The target is a putative methyltransferase from Gammaproteobacteria, possibly a single domain of the full protein. Its site combines a beta strand near the start of the chain with a neighbouring helix and loops.

Target sequence: MKVNWCWETLVIDGDENTVLVPGDRYAQMRNVYFIPSALALKNWLKKCGFVDIRIADVSVTTTEEQRRTEWMVTESLADFLDPHDPSKTVEGYPAPKRAVLIARKP

Starting minibinder, 81 residues: SPPRPKAEIVLIARKSDGTTIILDFTLYDDGRLVVEGSNMDEEDIEVIAELSAQMFPKALIEIRDLDTGETSYFDAYEILN

In silico complex, binder last:
Amino acid sequence: MKVNWCWETLVIDGDENTVLVPGDRYAQMRNVYFIPSALALKNWLKKCGFVDIRIADVSVTTTEEQRRTEWMVTESLADFLDPHDPSKTVEGYPAPKRAVLIARKP
Amino acid sequence: SPPRPKAEIVLIARKSDGTTIILDFTLYDDGRLVVEGSNMDEEDIEVIAELSAQMFPKALIEIRDLDTGETSYFDAYEILN
Repeated sequence: MKVNWCWETLVIDGDENTVLVPGDRYAQMRNVYFIPSALALKNWLKKCGFVDIRIADVSVTTTEEQRRTEWMVTESLADFLDPHDPSKTVEGYPAPKRAVLIARKP
Repeated sequence: SPPRPKAEIVLIARKSDGTTIILDFTLYDDGRLVVEGSNMDEEDIEVIAELSAQMFPKALIEIRDLDTGETSYFDAYEILN
């Protein structure tokens, strides 16, 4: 079967070998086991046999996914960023971005 | 003690036919990965199992179809090897 997939999730900046494993909280969330870079997710999709994989968007945003769950924040994700350096979470980790990857399963 | 969740990850997959699958991954401290979703056909479940194994290579994977109430079981080690 041939299907185009659009994968959307939270990522951090980094190369294909970048996965953050927080020691405690990430953006004040206790249940973040890891957060990959978009390139790491692309590599996982490639290993799953996806082809023509492209990173279509990477942005800091309050997305439908974030609004739906609202378990992460009562306000915007920006409230969990370092006010003096919004490229970082309050814990000092790279701030999350929302990635959209488009891929084809042959 | 009873298994406790260690992690939750949400991925949204949109297919070219307009189908949206919202996947909620929960990793428990006993090594089980529970993946819940709707709007999945049998081929989608296989794709999701492969991705789950790449992301959690030591997990015992349970994919729960919220539309049917059925659970599909996979061992990440066997998928990867």

The binder's first strand pairs with the target strand through backbone hydrogen bonds, while its first helix lies against target residues including Trp5, Trp7, Trp44 and Cys48. All structures and outcomes here come from modelling the complex and evaluating its interface, with nothing measured.

Each trial modifies the current lead, meaning the best design so far, and is compared with it. Residues belong to the binder unless marked as the target's.

## Trial 1: positions 13 and 15

Ala13 to Val with Lys15 to Tyr is predicted to impair binding severely. On the first strand, Ala13 sits against target Trp5 and Trp7, and Lys15 against target Val3 and Trp5. The variant cannot be placed reliably. Valine may crowd the tryptophans, but either replacement could be responsible.

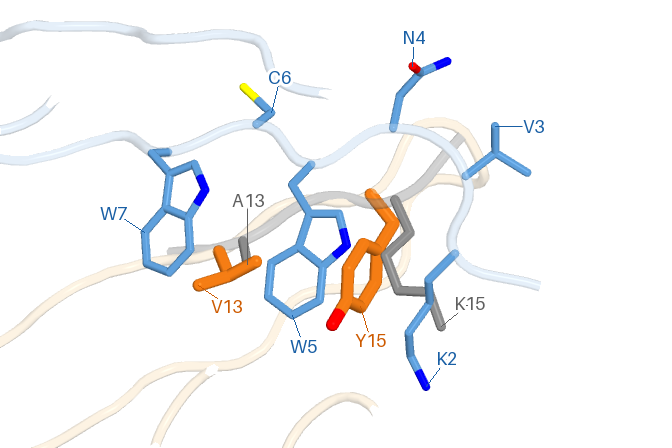
Ala13 to Val and Lys15 to Tyr, with old side chains in gray, new ones in orange and target residues, including Val3, Trp5 and Trp7, in blue. In every panel, a dashed line is a polar contact in that particular model; only those that persist from model to model count as bonds in the text.

## Trial 2: positions 6 and 55

For Lys6 to Arg with Met55 to Phe, the predicted effect is strongly negative. Lys6 only grazes target Tyr33, whereas Met55 rests on target Phe34 and Trp44. No dependable complex emerges. A rigid ring may not fit where flexible methionine does, though that replacement is not tested alone.

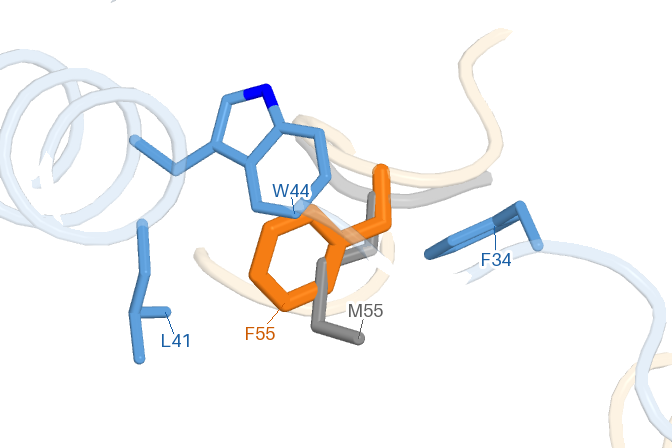
Met55 to Phe, overlaid on the earlier design's pose, with target Phe34, Leu41 and Trp44.

## Trial 3: positions 6 and 14

Lys6 to Gln with Arg14 to Ile leaves predicted binding about the same, and neither is kept. Gln6 makes no consistent contact. Ile14 gives up the salt bridge to target Glu8 but retains the backbone hydrogen bond with target Cys6, suggesting that this charge pair is dispensable here.

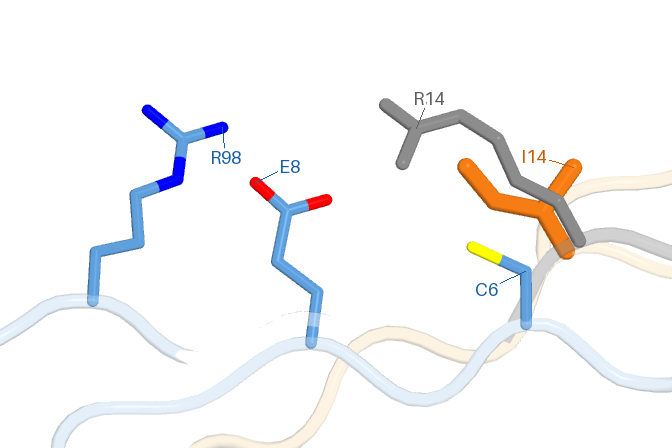
Arg14 to Ile beside target Cys6, Glu8 and Arg98.

## Trial 4: position 21

Ile21 to Ala is predicted to impair binding. Ile21 reaches from the second strand to target Trp5, and with alanine the binder's placement becomes uncertain. A lone methyl group is probably too short to cover the ring as isoleucine does.

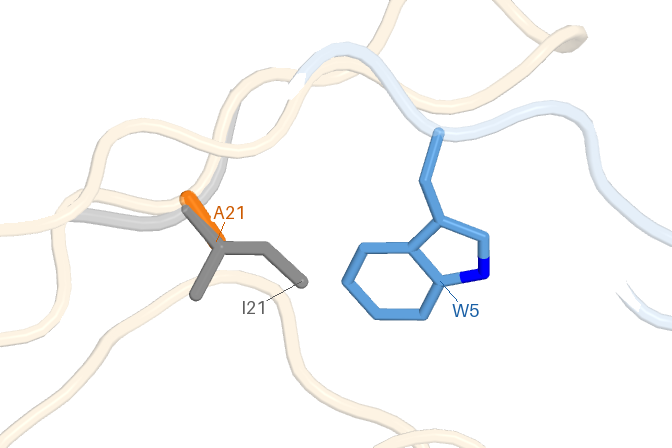
Ile21 to Ala next to target Trp5.

## Trial 5: position 51

The predicted effect of Leu51 to Phe is negative. From the helix, Leu51 fits against target Trp7, Leu45 and Cys48, while the variant has no well-defined binding mode. Both side chains are hydrophobic, so the larger, flatter shape is the likely difficulty.

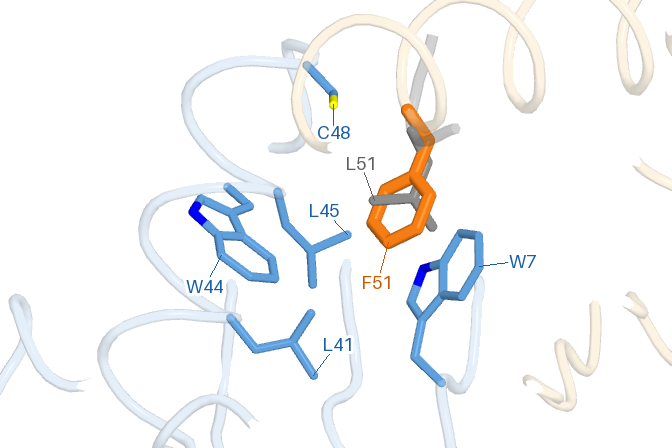
Leu51 to Phe among target Trp7, Trp44, Leu45 and Cys48.

## Trial 6: position 51

Leu51 to Lys has a strongly negative predicted effect. Leucine's contacts with target Trp7, Leu45 and Cys48 again give way to an unreliable model. Burying a charge among nonpolar groups is costly, which may be why lysine fares worse than phenylalanine.

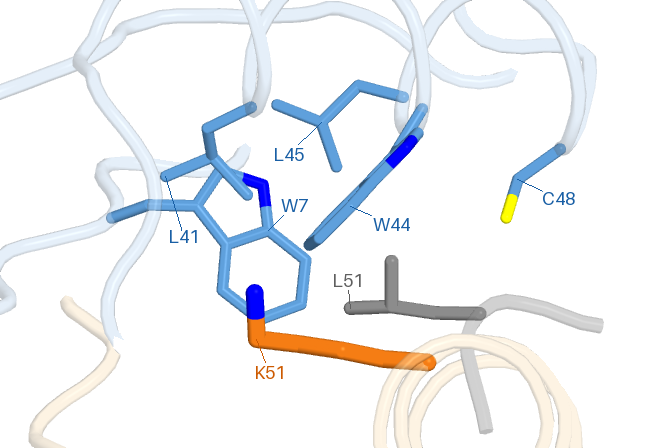
Leu51 to Lys with target Trp7, Trp44, Leu45 and Cys48.

## Trial 7: positions 15 and 44

Lys15 to Arg with Asp44 to Ala is predicted to improve binding, and this variant becomes the current lead. Arg15 keeps the contact with target Trp5 but drops target Val3. Ala44 only brushes target Trp5, where aspartate lay against it, and Val47 gains target Trp7. Removing a carboxylate from beside an aromatic surface may help, but the two contributions cannot be separated.

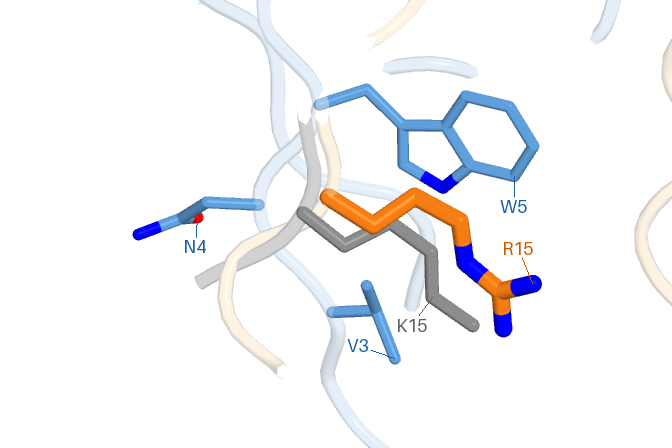
Lys15 to Arg alongside target Val3, Asn4 and Trp5.

## Trial 8: positions 15 and 50

With Arg15 to Thr and Glu50 to Asn, the predicted effect is positive, so both are carried forward. Thr15 touches target Lys2 as well as Trp5. Asn50 stays on target Cys48 but loses the salt bridge to target Lys105. Elsewhere, Glu43 picks up target Met1, and Gln54 target Cys48. Threonine suits strands and removes a positive charge near target Lys2, which could account for part of the pair's gain.

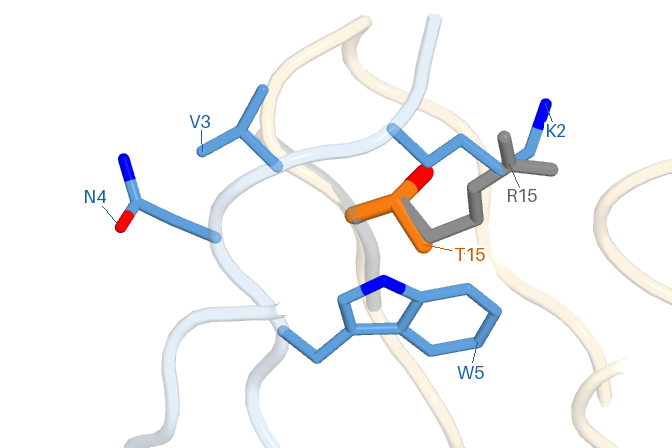
Arg15 to Thr beside target Lys2 through Trp5.

## Trial 9: positions 17 and 43

Asp17 to Ser with Glu43 to Gly is predicted to impair binding greatly. Asp17 forms a salt bridge with target Lys2, while Glu43 lies against target Met1 and Lys2 and hydrogen bonds to the latter's backbone. The variant finds no convincing position, plausibly because both holds on the target's N-terminus go at once.

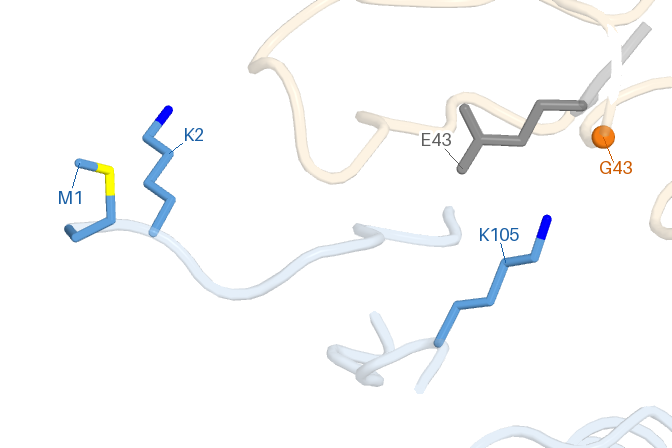
Glu43 to Gly near target Met1, Lys2 and Lys105.

## Trial 10: positions 13 and 51

Combining Ala13 to Arg with Leu51 to Asp gives a strongly negative predicted effect. In the current lead, Ala13 meets target Trp5 and Trp7, and Leu51 meets target Trp7, Trp44 and Cys48. The new complex is too uncertain to read, but two charges probably suit this aromatic patch poorly.

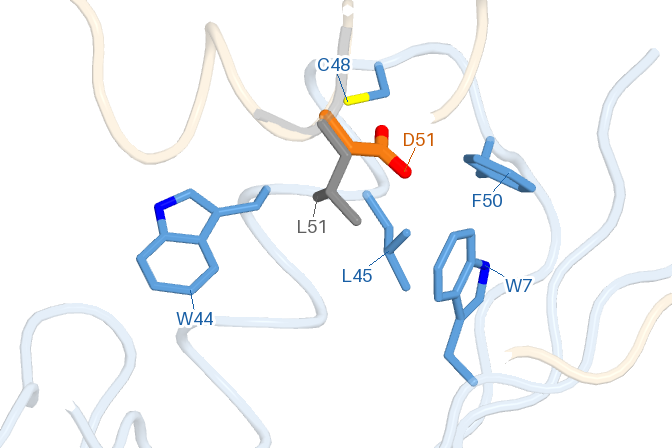
Leu51 to Asp, superimposed on the earlier design's pose, with target Trp7, Trp44, Leu45 and Cys48.

## Trial 11: positions 23 and 54

Leu23 to Ile with Gln54 to Gly is predicted to impair binding sharply. Ile23 makes fuller contact with target Trp7 than leucine does, but Gly54 loses glutamine's contacts with target Trp44, Lys47 and Cys48. That loss, along with glycine's tendency to destabilize helices, is the likelier cause, although it is not isolated.

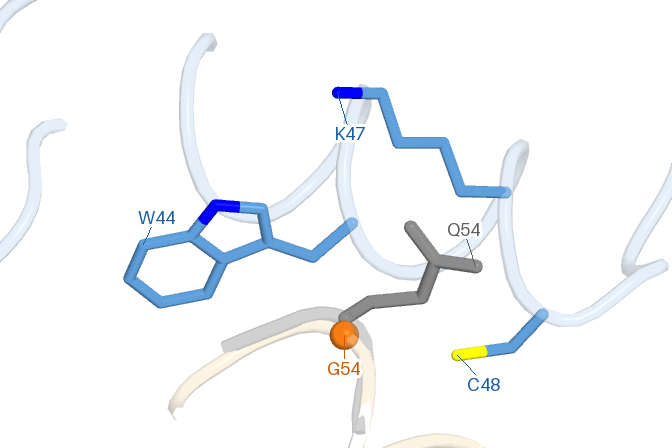
Gln54 to Gly opposite target Trp44, Lys47 and Cys48.

## Trial 12: position 19

For Thr19 to Trp, the predicted effect is strongly negative. Either side chain at this second-strand position only skims target Lys2. Leu27 gains target Tyr33, while Ser16 loses a hydrogen bond to the backbone of target Asn4. The bulky ring may disturb the adjacent loop, but the contacts do not fully explain so large a drop.

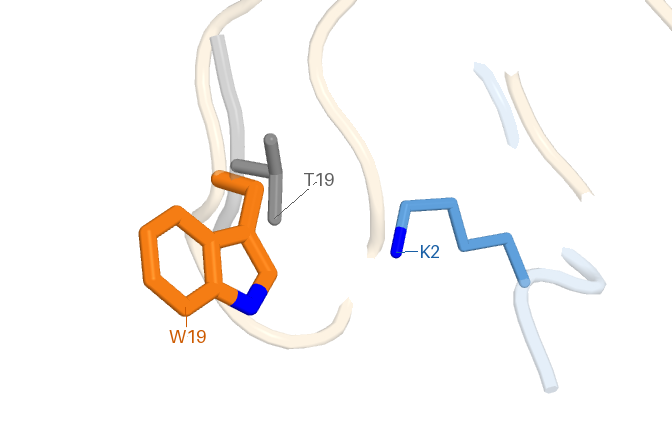
Thr19 to Trp near target Lys2.

## Trial 13: position 43

Glu43 to Ser is predicted to impair binding severely. Serine keeps neither the packing against target Met1 and Lys2 nor the hydrogen bond to the target Lys2 backbone. This single replacement shows that position 43 matters in its own right, probably because glutamate has the reach that serine lacks.

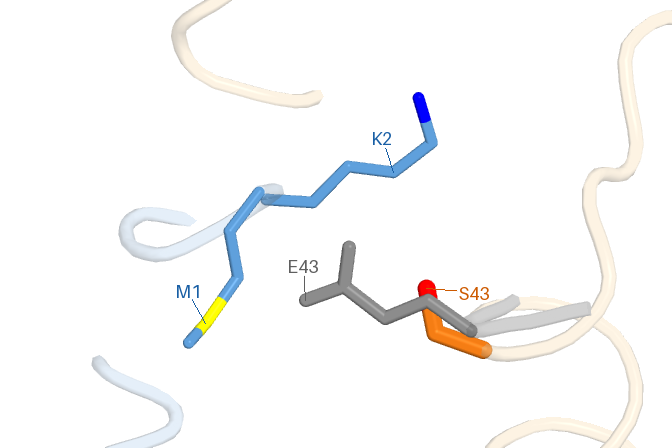
Glu43 to Ser with target Met1 and Lys2.

## Trial 14: positions 8 and 14

Glu8 to Tyr with Arg14 to Trp has a negative predicted effect. Where Glu8 makes only glancing contacts, Tyr8 forms a backbone hydrogen bond with target Asn31 and touches target Trp71. Trp14 keeps its backbone bond to target Cys6 and leans on that residue, losing both the salt bridge to target Glu8 and a like-charge approach to target Arg68. With contacts mostly gained, the result has no clear explanation.

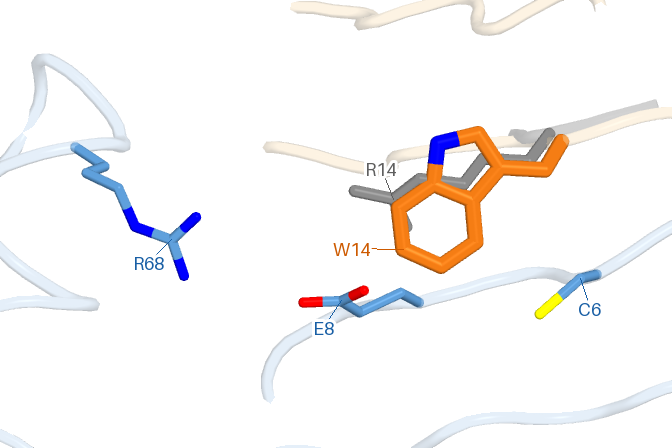
Arg14 to Trp beside target Cys6, Glu8 and Arg68.

## Trial 15: positions 9 and 41

Together, Ile9 to Gln and Asp41 to Thr are predicted to impair binding. Gln9 trades nonpolar contact with target Phe34 and Pro36 for hydrogen bonds to the backbone of target Tyr33 and Phe34. Thr41 loses a salt bridge to target Lys2. The binder shifts, gaining contacts around target Met29 and Arg30 while Ser16, Glu43 and Gln54 lose some of theirs. The new interactions apparently fail to compensate.

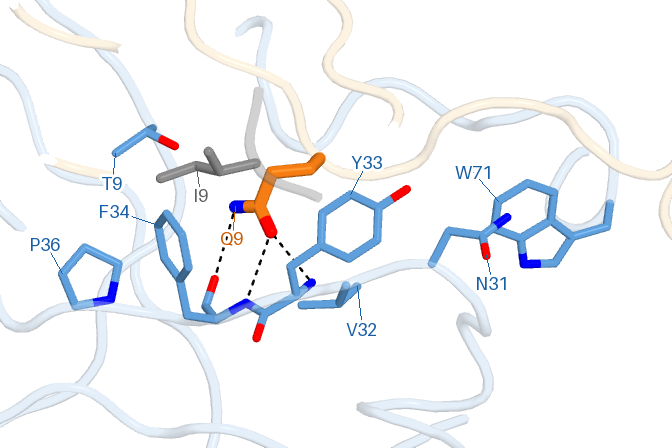
Ile9 to Gln by target Tyr33, Phe34 and Pro36.

## Trial 16: position 8

The predicted effect of Glu8 to Arg is positive, and it joins the current lead. Light contacts with target Asn31, Tyr33 and Phe34 give way to a backbone hydrogen bond with target Phe34. Ile12 gains target Trp71, while Gln54 loses target Cys48. Since the new bond joins two main chains, arginine may act indirectly by changing how the strand settles.

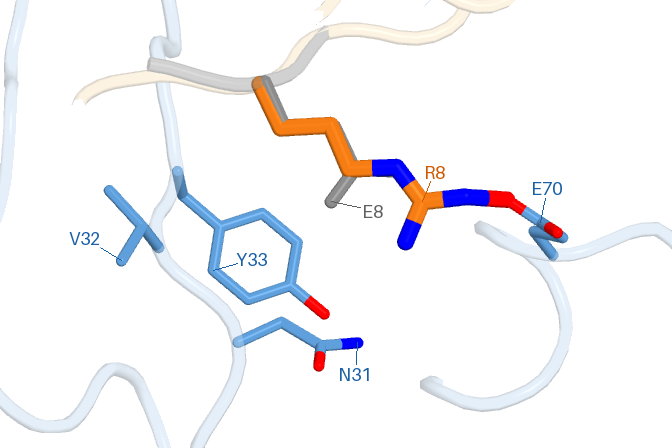
Glu8 to Arg near target Asn31, Val32, Tyr33 and Glu70.

## Trial 17: position 47

Val47 to Lys is predicted to impair binding greatly. Valine nestles among target Trp5, Trp7 and Phe50, and the lysine variant yields no trustworthy arrangement. A long, charged side chain is probably hard to accommodate between these rings.

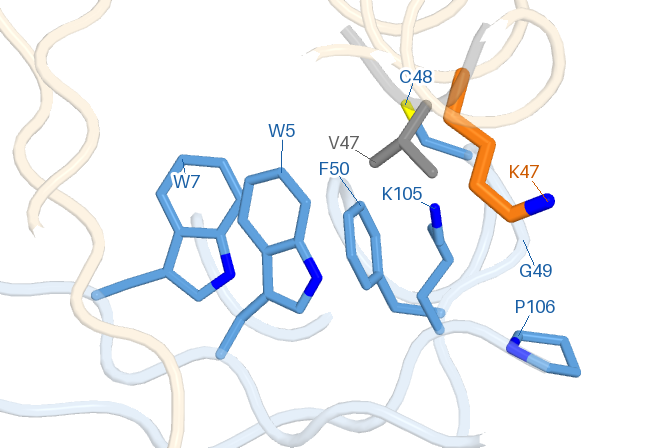
Val47 to Lys among target Trp5, Trp7, Phe50 and Lys105.

## Trial 18: position 12

With Ile12 to Lys, the predicted effect is essentially neutral, so isoleucine stays. The backbone hydrogen bond to target Glu8 persists, while side-chain contact moves from target Trp71 to target Glu8. Strand side chains alternate direction, so this one likely points away from the patch that Leu11 and Ala13 cover, leaving room for a charge.

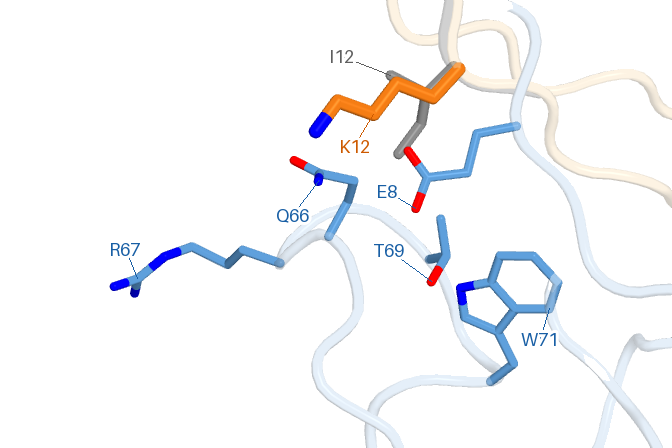
Ile12 to Lys with target Glu8, Arg67 and Trp71.

## Trial 19: positions 11 and 15

Leu11 to Thr with Thr15 to His has a strongly negative predicted effect. Leu11 covers target Trp7 and Thr9, and Thr15 meets target Lys2 and Trp5. The variant's position is unresolved. A shorter, more polar residue at 11 may leave target Trp7 poorly covered, though histidine could also contribute.

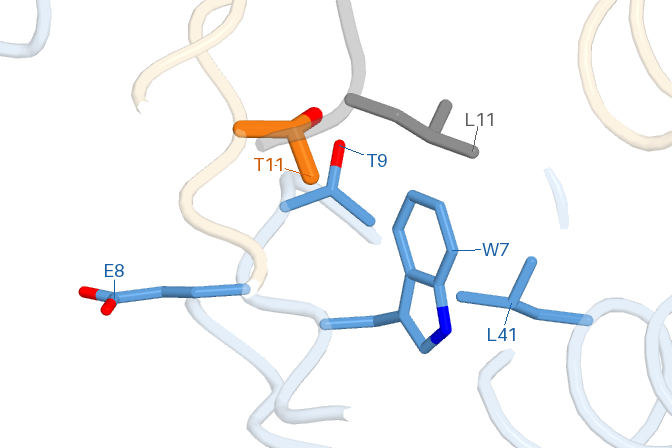
Leu11 to Thr beside target Trp7, Thr9 and Leu41.

## The resulting design

The best design overall is the variant from trial 16, with predicted binding far better than the start. It carries Glu8 to Arg, Lys15 to Thr (by way of arginine), Asp44 to Ala and Glu50 to Asn.

Final sequence: SPPRPKARIVLIARTSDGTTIILDFTLYDDGRLVVEGSNMDEEAIEVIANLSAQMFPKALIEIRDLDTGETSYFDAYEILN

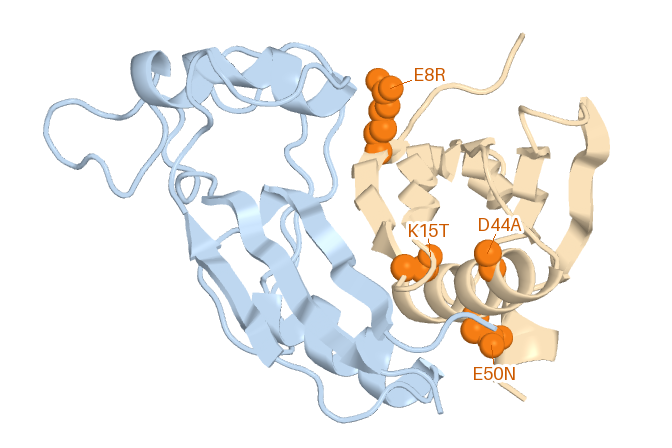
The whole final complex, with the target pale blue, the binder pale orange and side chains that differ from the start as orange spheres.

## What this target wants from a binder

The predictions favor a strand and adjoining loop that pair with the target backbone through positions 8, 10, 12, 14 and 16. Some side chains here have latitude: arginine is preferred to glutamate at 8, and lysine at 12 and isoleucine at 14 appear tolerated, although aromatics at 8 and 14 together are disfavored.

Around target Trp5 and Trp7, the models favor closely fitted aliphatic residues: Leu11, Ala13, Ile21, Val47 and Leu51. Ile9 and Phe56 cover target Phe34, while Gln54 and Met55 cover target Trp44. Near the target's N-terminus, the preferred design has an acidic rim of Asp17, Asp41 and Glu43, with the clearest evidence for Glu43. Neutral Thr15, Ala44 and Asn50 are also favored, though each is supported only as part of a pair.

The predictions argue against lysine at 47 or 51, aromatic bulk at 19 or 51, and shortening 21 or 43. Paired replacements add more tentative warnings against enlarging 13, polar residues at 9 or 11, glycine at 54 and phenylalanine at 55.